Q: The target is a CdiI immunity protein domain-containing protein from Pseudomonadota: MMIDSDELTDVAKTLAWYKSNFFEGCEESFVADFMVFCWQAVDPGRVASLDLDDETVDACADMLSELKLFVDERCGEWGAPAFWRRYIDWADYAADFPLDECKLFMRETVGYLEPSFFVFTTTGGTEMRSEAMTIFAEYSQSRKARAAYVRSVIESRLTTDSFYQRSR

The starting design is an 87-residue minibinder: MSKLQRYVRLEFRRIKVKNAEDKKIVDKIREILEDLNDIERTIEEAIELTEKLENKEVKLEVYKYLFKIQKASGGDTEEIKEKLKEV

Folding the sequences together gives this model.
């Protein structure tokens, strides 16, 4: 699995940058980037590999909690922040996130194909492959933690498909 | 310090527990999770202790961390998923 994200190279510096550029009128893409960055910074696979001090982990965790409330109160129903808000609860708490509700984000938000990664991976690679591959290509050069996460999930599904296509 | 021990140390201390009995239970869960030599047995023991928690928010937070620990270790998460849905 390849994870190539400049944001997770220096978490404290990246957090400071996000905080200094965050305000109530931020573009929704920025809010989603920020929330997923904080979420990934406190992930067990990341915390152990990043050698973060307690203070930095606490700051990211506190900020994640603040961003969840901000998204719930101030962000649109069908944008990227709302999608990631649902996805994080699914990923962390096994909260329901039915695929037809996931698809509504793409229907309600013109040009927003990112949720296809979730549909593609949870259907075992049988649905929305073309859309997921488009997102994979678009995210290939991004330094955002959000993009790196999406790439890694798509790539993991593709690796699983390649393995099972070989006879055993 | 293992990857999972570091995660336990950094995240469990953040759980805010007001109930004194629940605090004893969470403290015991933290203690047993420091010994991850047999992670399946340790997680099973932690689940049993988590079921004794009275506060639903604390129970959800502990199950979230156990869920993520089990996922990171490559273990079967189905029992913990069921517990999370029941809270």
């Amino acid at each position: 699995m390849m994870i190539d994200s400049d944001e997770l190279t220096d978490v404290a510096k990246t957090l400071a940058w996000y905080k200094s550029n965050f305000f109530e009128g931020c573009e929704e893409s920025f809010v989603a980037d920020f929330m997923v960055f904080c979420w990934q910074a406190v992930d067990p696979g990341r915390v152990a590999s990043l050698d973060l001090d307690d203070e930095t982990v606490d700051a990211c965790a506190d900020m994640l909690s603040e961003l969840k409330l901000f998204v719930d109160e101030r962000c649109g129903e069908w944008g990227a922040p709302a999608f990631w808000r649902r996805y994080i609860d699914w990923a962390d708490y096994a909260a329901d996130f039915p695929l037809d509700e996931c698809k509504l984000f793409m229907r309600e938000t013109v040009g927003y194909l990112e949720p296809s990664f979730f549909v593609f991976t949870t259907t075992g690679g049988t649905e929305m492959r073309s859309e997921a591959m488009t997102i994979f290509a678009e995210y290939s050069q991004s330094r955002k933690a959000r993009a790196a996460y999406v790439r890694s999930v798509i790539e993991s599904r593709l690796t699983t498909d390649s393995f099972y296509q070989r006879s055993r | 310090m293992s990857k999972l021990q570091r995660y336990v140390r950094l995240e469990f201390r953040r759980i805010k527990v007001k109930n004194a009995e629940d605090k004893k239970i969470v403290d015991k869960i933290r203690e047993i999770l420091e010994d991850l030599n047999d992670i399946e047995r340790t997680i099973e023991e932690a689940i049993e202790l988590t079921e004794k928690l009275e506060n639903k928010e604390v129970k959800l937070e502990v199950y979230k961390y156990l869920f993520k620990i089990q996922k990171a270790s490559g273990g079967d998460t189905e029992e913990i998923k069921e517990k999370l849905k029941e809270v």

How does it sit?

A: Binder helix 1 runs along the target's Pro44, Ala48 and Val57, with arginines reaching Asp51, Asp58 and Asp62. Helices 4 and 5 cover the target's Ala91 to Ala94, and helix 4 also touches Asp43 and Pro44. All structures and outcomes here are computed predictions, untested by experiment.

Q: What does Tyr7Leu/Glu61Lys do?

A: The modelled interface deteriorates sharply, leaving no reliable pose. Tyr7 in helix 1 had rested on target Pro44, and Glu61 in helix 4 had hydrogen-bonded to target Tyr93. Either loss could be responsible.

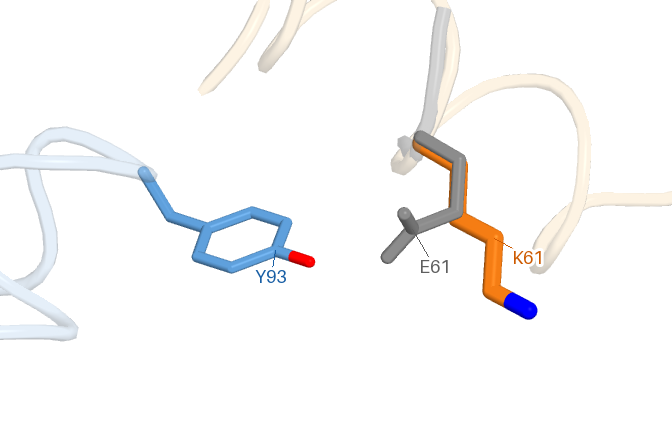
Glu61Lys near target Tyr93, overlaid on the earlier pose, with the old side chain gray, the new orange and target residues blue. Each close-up shows one of several predicted models, with close polar atoms joined by dashes; the description keeps to bonds found in a majority of the models.

Q: And Lys3Gly, in helix 1?

A: The interface improves, making this the running best. Lys3 lay against target Ala48, which glycine only grazes, but binder Arg6 gains a salt bridge to target Asp54 and binder Lys64 a hydrogen bond to target Tyr93. Removing the long side chain may let the binder settle differently.

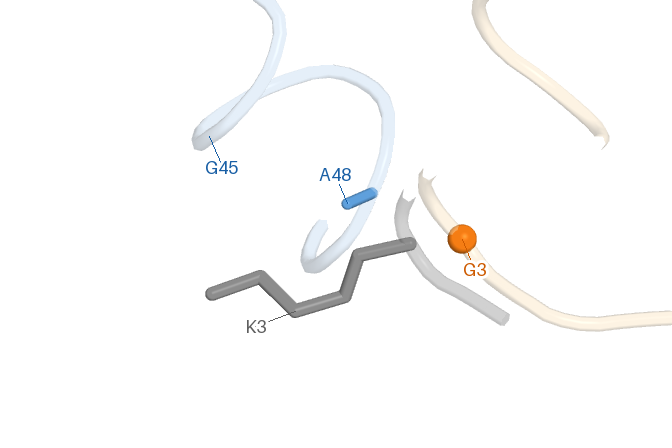
Lys3Gly beside target Gly45 and Ala48.

Q: What about Ala72Ser/Lys85Leu, in helices 4 and 5?

A: A large deterioration follows. Serine sits closer against target Pro44 than alanine did, while Leu85 still brushes target Ala94 but loses lysine's faint contact with Asp96. These small shifts do not explain the result.

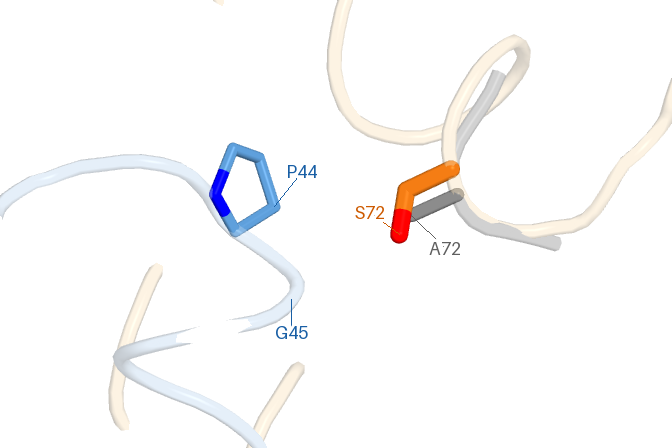
Ala72Ser beside target Pro44 and Gly45.

Q: How does Tyr7Met fare?

A: The modelled interface deteriorates badly, and no dependable pose emerges. Tyrosine covered target Pro44 and Val47. A flat aromatic ring stacks well on proline, which flexible methionine probably cannot match.

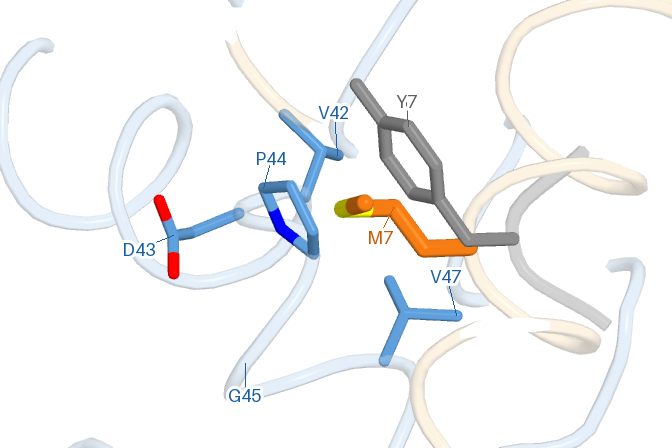
Tyr7Met overlaid on the earlier pose, near target Pro44 and Val47.

Q: What happens with Lys68Gln, in helix 4?

A: The interface deteriorates greatly, and the binder's placement becomes uncertain. Lysine lay against target Pro44 and formed a salt bridge with Asp92, which neutral glutamine cannot do. This design may depend on that bridge.

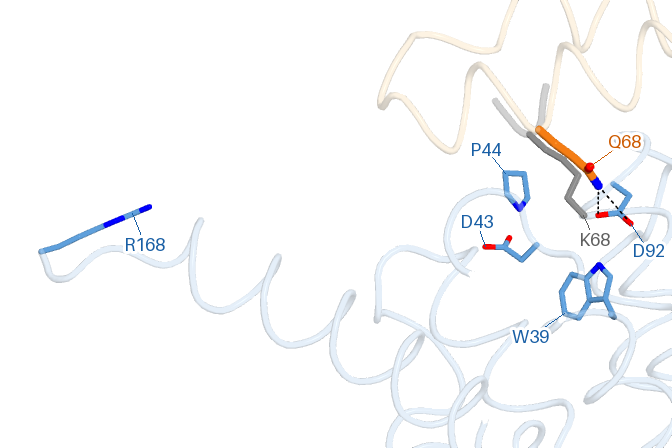
Lys68Gln near target Asp43, Pro44 and Asp92.

Q: And Glu11Met/Lys68Gln?

A: This pair improves the interface and becomes the running best. Gln68 hydrogen-bonds to target Asp92 and the Ala91 backbone. Binder Lys64 takes over the Asp92 salt bridge, though it nears the target's own Lys68, and binder Glu61 and Lys64 lose their hydrogen bonds to target Tyr93.

The previous trial lacked only Met11, so that mutation makes the difference here. It merely grazes target Val57, as glutamate did; removing a negative charge near an acidic surface may be what helps.

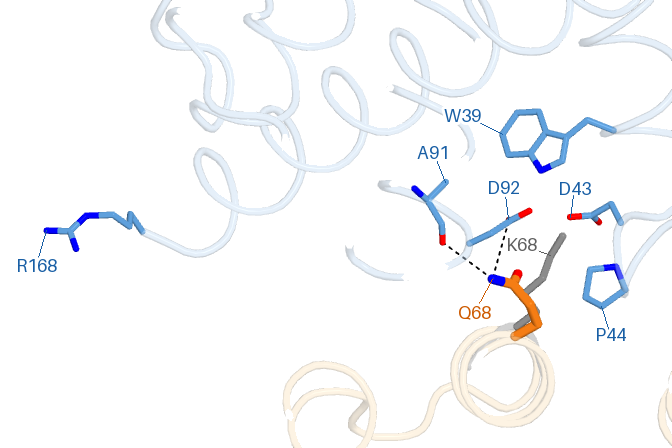
Lys68Gln near target Ala91 and Asp92.

Q: What comes of Arg14His, in helix 1?

A: The modelled interface deteriorates steeply. Histidine still rests on target Ala61, but the salt bridges to Asp58 and Asp62 become hydrogen bonds, and binder Lys64 loses its bridge to target Asp92. Mostly neutral histidine seems a poor partner for these clustered acids.

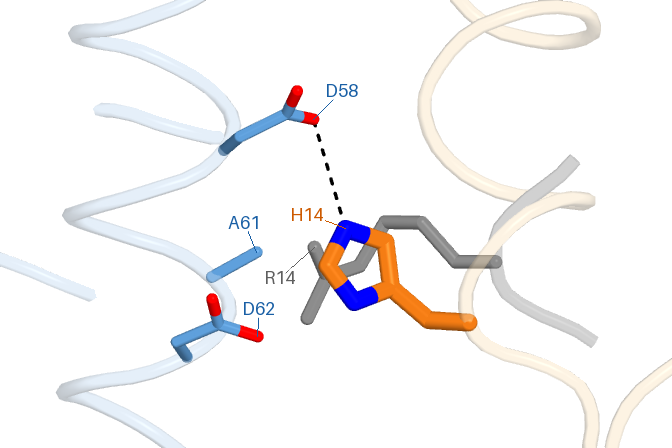
Arg14His with target Asp58, Ala61 and Asp62.

Q: How about Tyr7Trp/Leu60Phe?

A: It brings an improvement, and both mutations join the running best. Tryptophan still covers target Pro44 and Val47 and adds a hydrogen bond to the Val42 backbone, although binder Arg6 lets go of Val47. In helix 4, Phe60 presses on target Tyr93, which leucine hardly reached, and binder Phe67 joins it. Larger rings plausibly fill both patches better, but the credit cannot be divided.

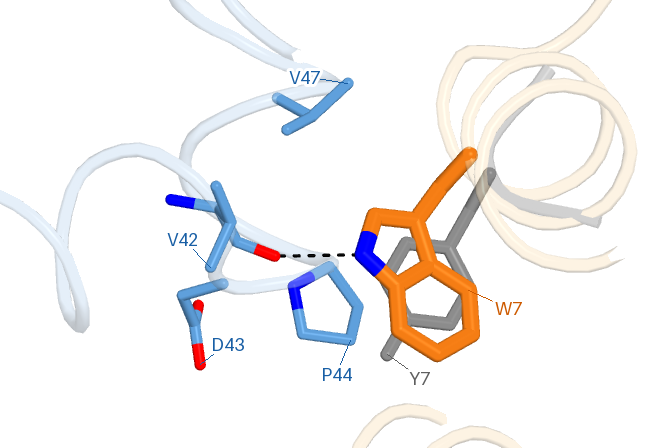
Tyr7Trp with target Val42, Pro44 and Val47.

Q: What does Arg14Leu do?

A: The interface deteriorates heavily. Arginine's salt bridges to target Asp58 and Asp62 vanish, and leucine only skims those residues and Ala61. It apparently lacks both the reach and the charge.

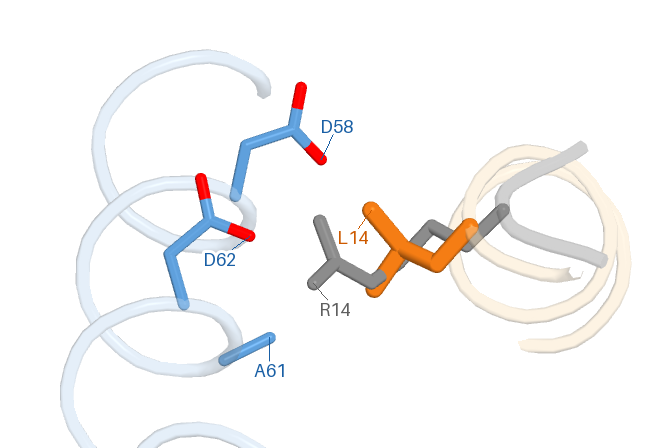
Arg14Leu with target Asp58, Ala61 and Asp62.

Q: And Met11Ile?

A: The modelled interface deteriorates. Methionine's light touch on target Val57 gives way to no lasting contact. Shorter, branched isoleucine may reach less well or suit the helix less.

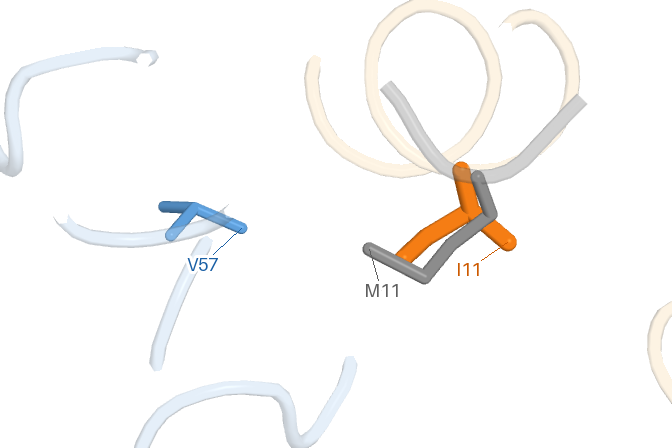
Met11Ile near target Val57.

Q: What about Arg13Leu/Phe67Met?

A: The deterioration is large. In helix 1, Leu13 gives up arginine's salt bridge to target Asp58. In helix 4, phenylalanine spanned target Asp92, Tyr93 and Ala94, whereas methionine keeps only Asp92. New hydrogen bonds from binder Glu61 and Lys64 to target Tyr93 evidently do not compensate.

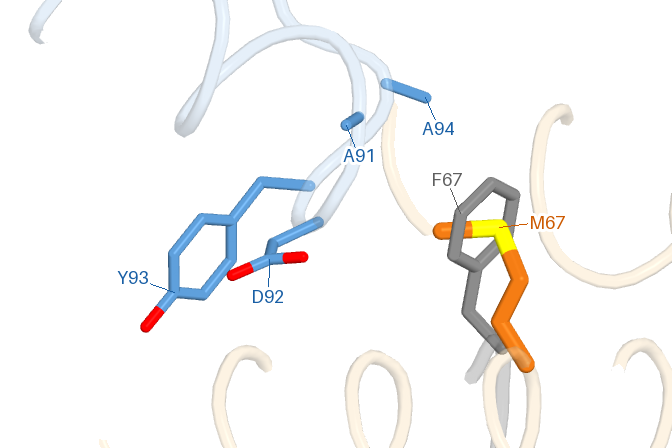
Phe67Met with target Asp92, Tyr93 and Ala94.

Q: How does Trp7Ile/Lys71Trp turn out?

A: The interface deteriorates severely, with no trustworthy pose. The pair removes both the ring over target Pro44 and Val47 and the helix 4 lysine that hydrogen-bonded to the target's Ala91 backbone. This fits a need for an aromatic residue at position 7, without isolating it.

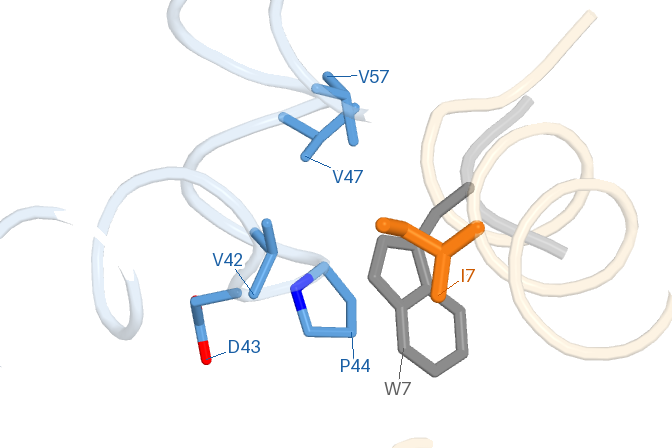
Trp7Ile near target Val42, Pro44 and Val47.

Q: And Met11Ala/Phe67Pro?

A: The modelled interface deteriorates drastically, and the binder finds no convincing position. Met11 had grazed target Val57, and Phe67 had covered target Asp92 to Ala94. Proline may also disrupt helix 4, though alanine could share the blame.

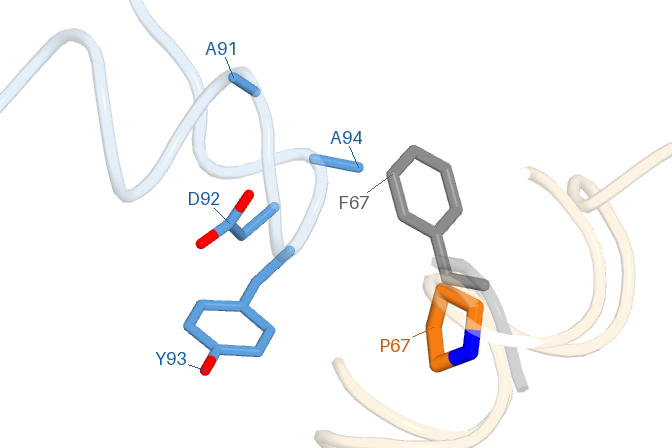
Phe67Pro near target Asp92, Tyr93 and Ala94.

Q: What follows from Leu4Trp/Phe60Leu?

A: A marked deterioration. Trp4 in helix 1 leans on target Pro44, which leucine only brushed. Leu60 still meets target Tyr93, but binder Phe67 no longer does. A loosened aromatic cluster or excess bulk at position 4 could be the cause.

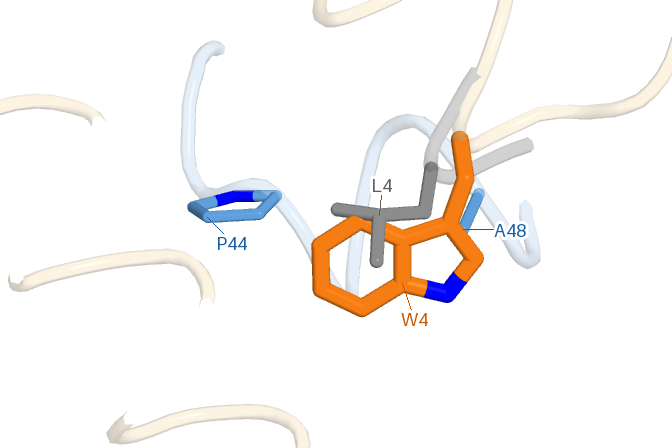
Leu4Trp beside target Pro44 and Ala48.

Q: What about Arg9Gln, in helix 1?

A: The interface is essentially unchanged, and Arg9 stays. Its salt bridge to target Asp54 disappears with glutamine, perhaps harmlessly because binder Arg6 also pairs with that aspartate.

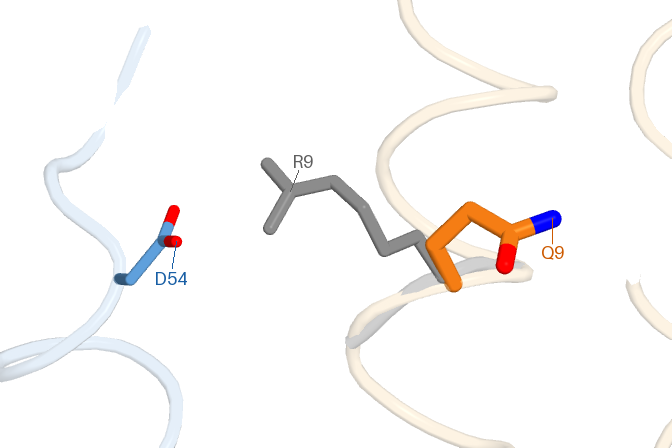
Arg9Gln near target Asp54.

Q: And Lys81Glu, in helix 5?

A: The modelled interface holds about steady, so the running best keeps Lys81. Either side chain lies against target Ala94, suggesting that this contact depends little on charge.

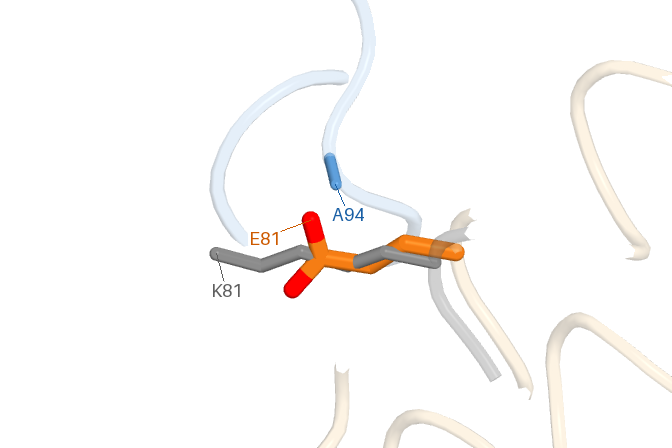
Lys81Glu beside target Ala94.

Q: What does Leu4Met/Arg14Met do?

A: The interface deteriorates substantially. Met4 makes fuller contact with target Pro44, and Met14 stays on target Ala61, but the salt bridges to Asp58 and Asp62 are gone. Given the other trials at position 14, the lost charge is the likely cause.

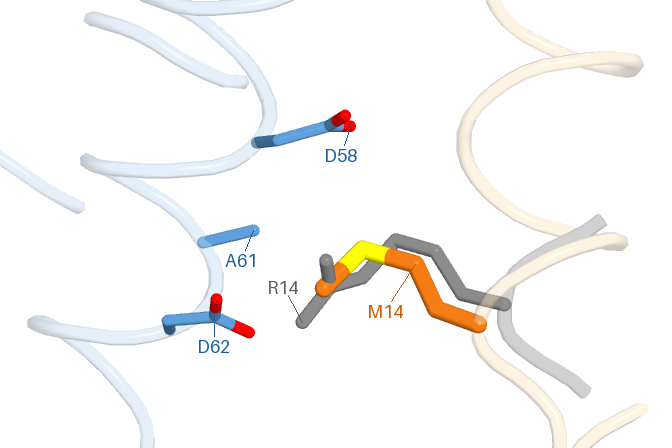
Arg14Met with target Asp58, Ala61 and Asp62.

Q: How does Ile69Leu, in helix 4, fare?

A: It improves the modelled interface and is carried forward. Neither side chain makes lasting contact with the target, but binder Leu4 now settles on target Pro44. The effect is presumably indirect, through helix stability or the binder's internal packing.

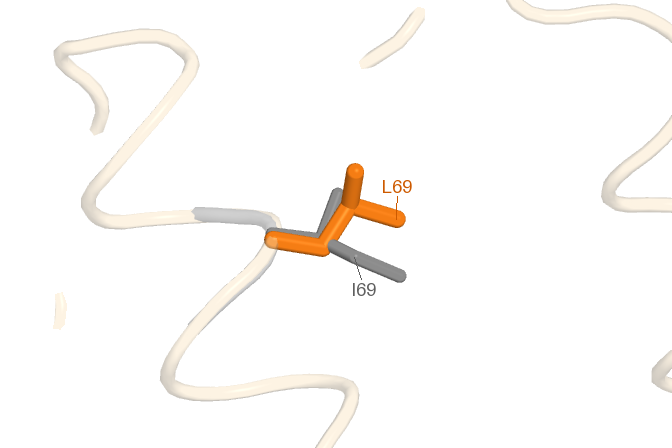
Ile69Leu, with no target residue close enough to draw.

Q: Which design is best overall?

A: The one carrying Lys3Gly/Tyr7Trp/Glu11Met/Leu60Phe/Lys68Gln/Ile69Leu. Its interface is confidently predicted and greatly improved over the start.

Its sequence is: MSGLQRWVRLMFRRIKVKNAEDKKIVDKIREILEDLNDIERTIEEAIELTEKLENKEVKFEVYKYLFQLQKASGGDTEEIKEKLKEV

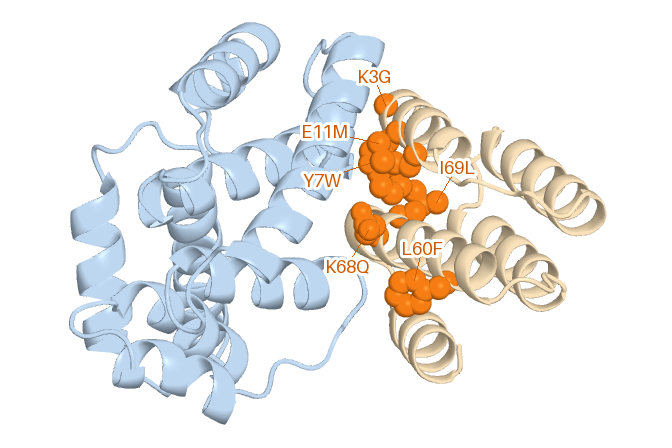
The final complex, with the target pale blue, the binder pale orange and side chains that differ from the start as orange spheres.

Q: What does this target want from a binder?

A: The predictions favor aromatic rings on its nonpolar patches and positive charge at its aspartates. On binder helix 1, that means an aromatic residue at position 7 over target Pro44 and Val47, and Arg14 reaching target Asp58 and Asp62. Binder Arg6, Leu10 and Arg13 line the same face. On helix 4, they favor Phe60 and Phe67 around target Tyr93, though the evidence comes from paired mutations.

Gly3 and Leu69 help, apparently indirectly, and Gln68 is favored only alongside Met11. Binder positions 9 and 81 tolerate the changes tried. The predictions argue against a nonaromatic residue at 7, a neutral one at 14, isoleucine at 11 and, less certainly, replacing Phe67, especially with proline.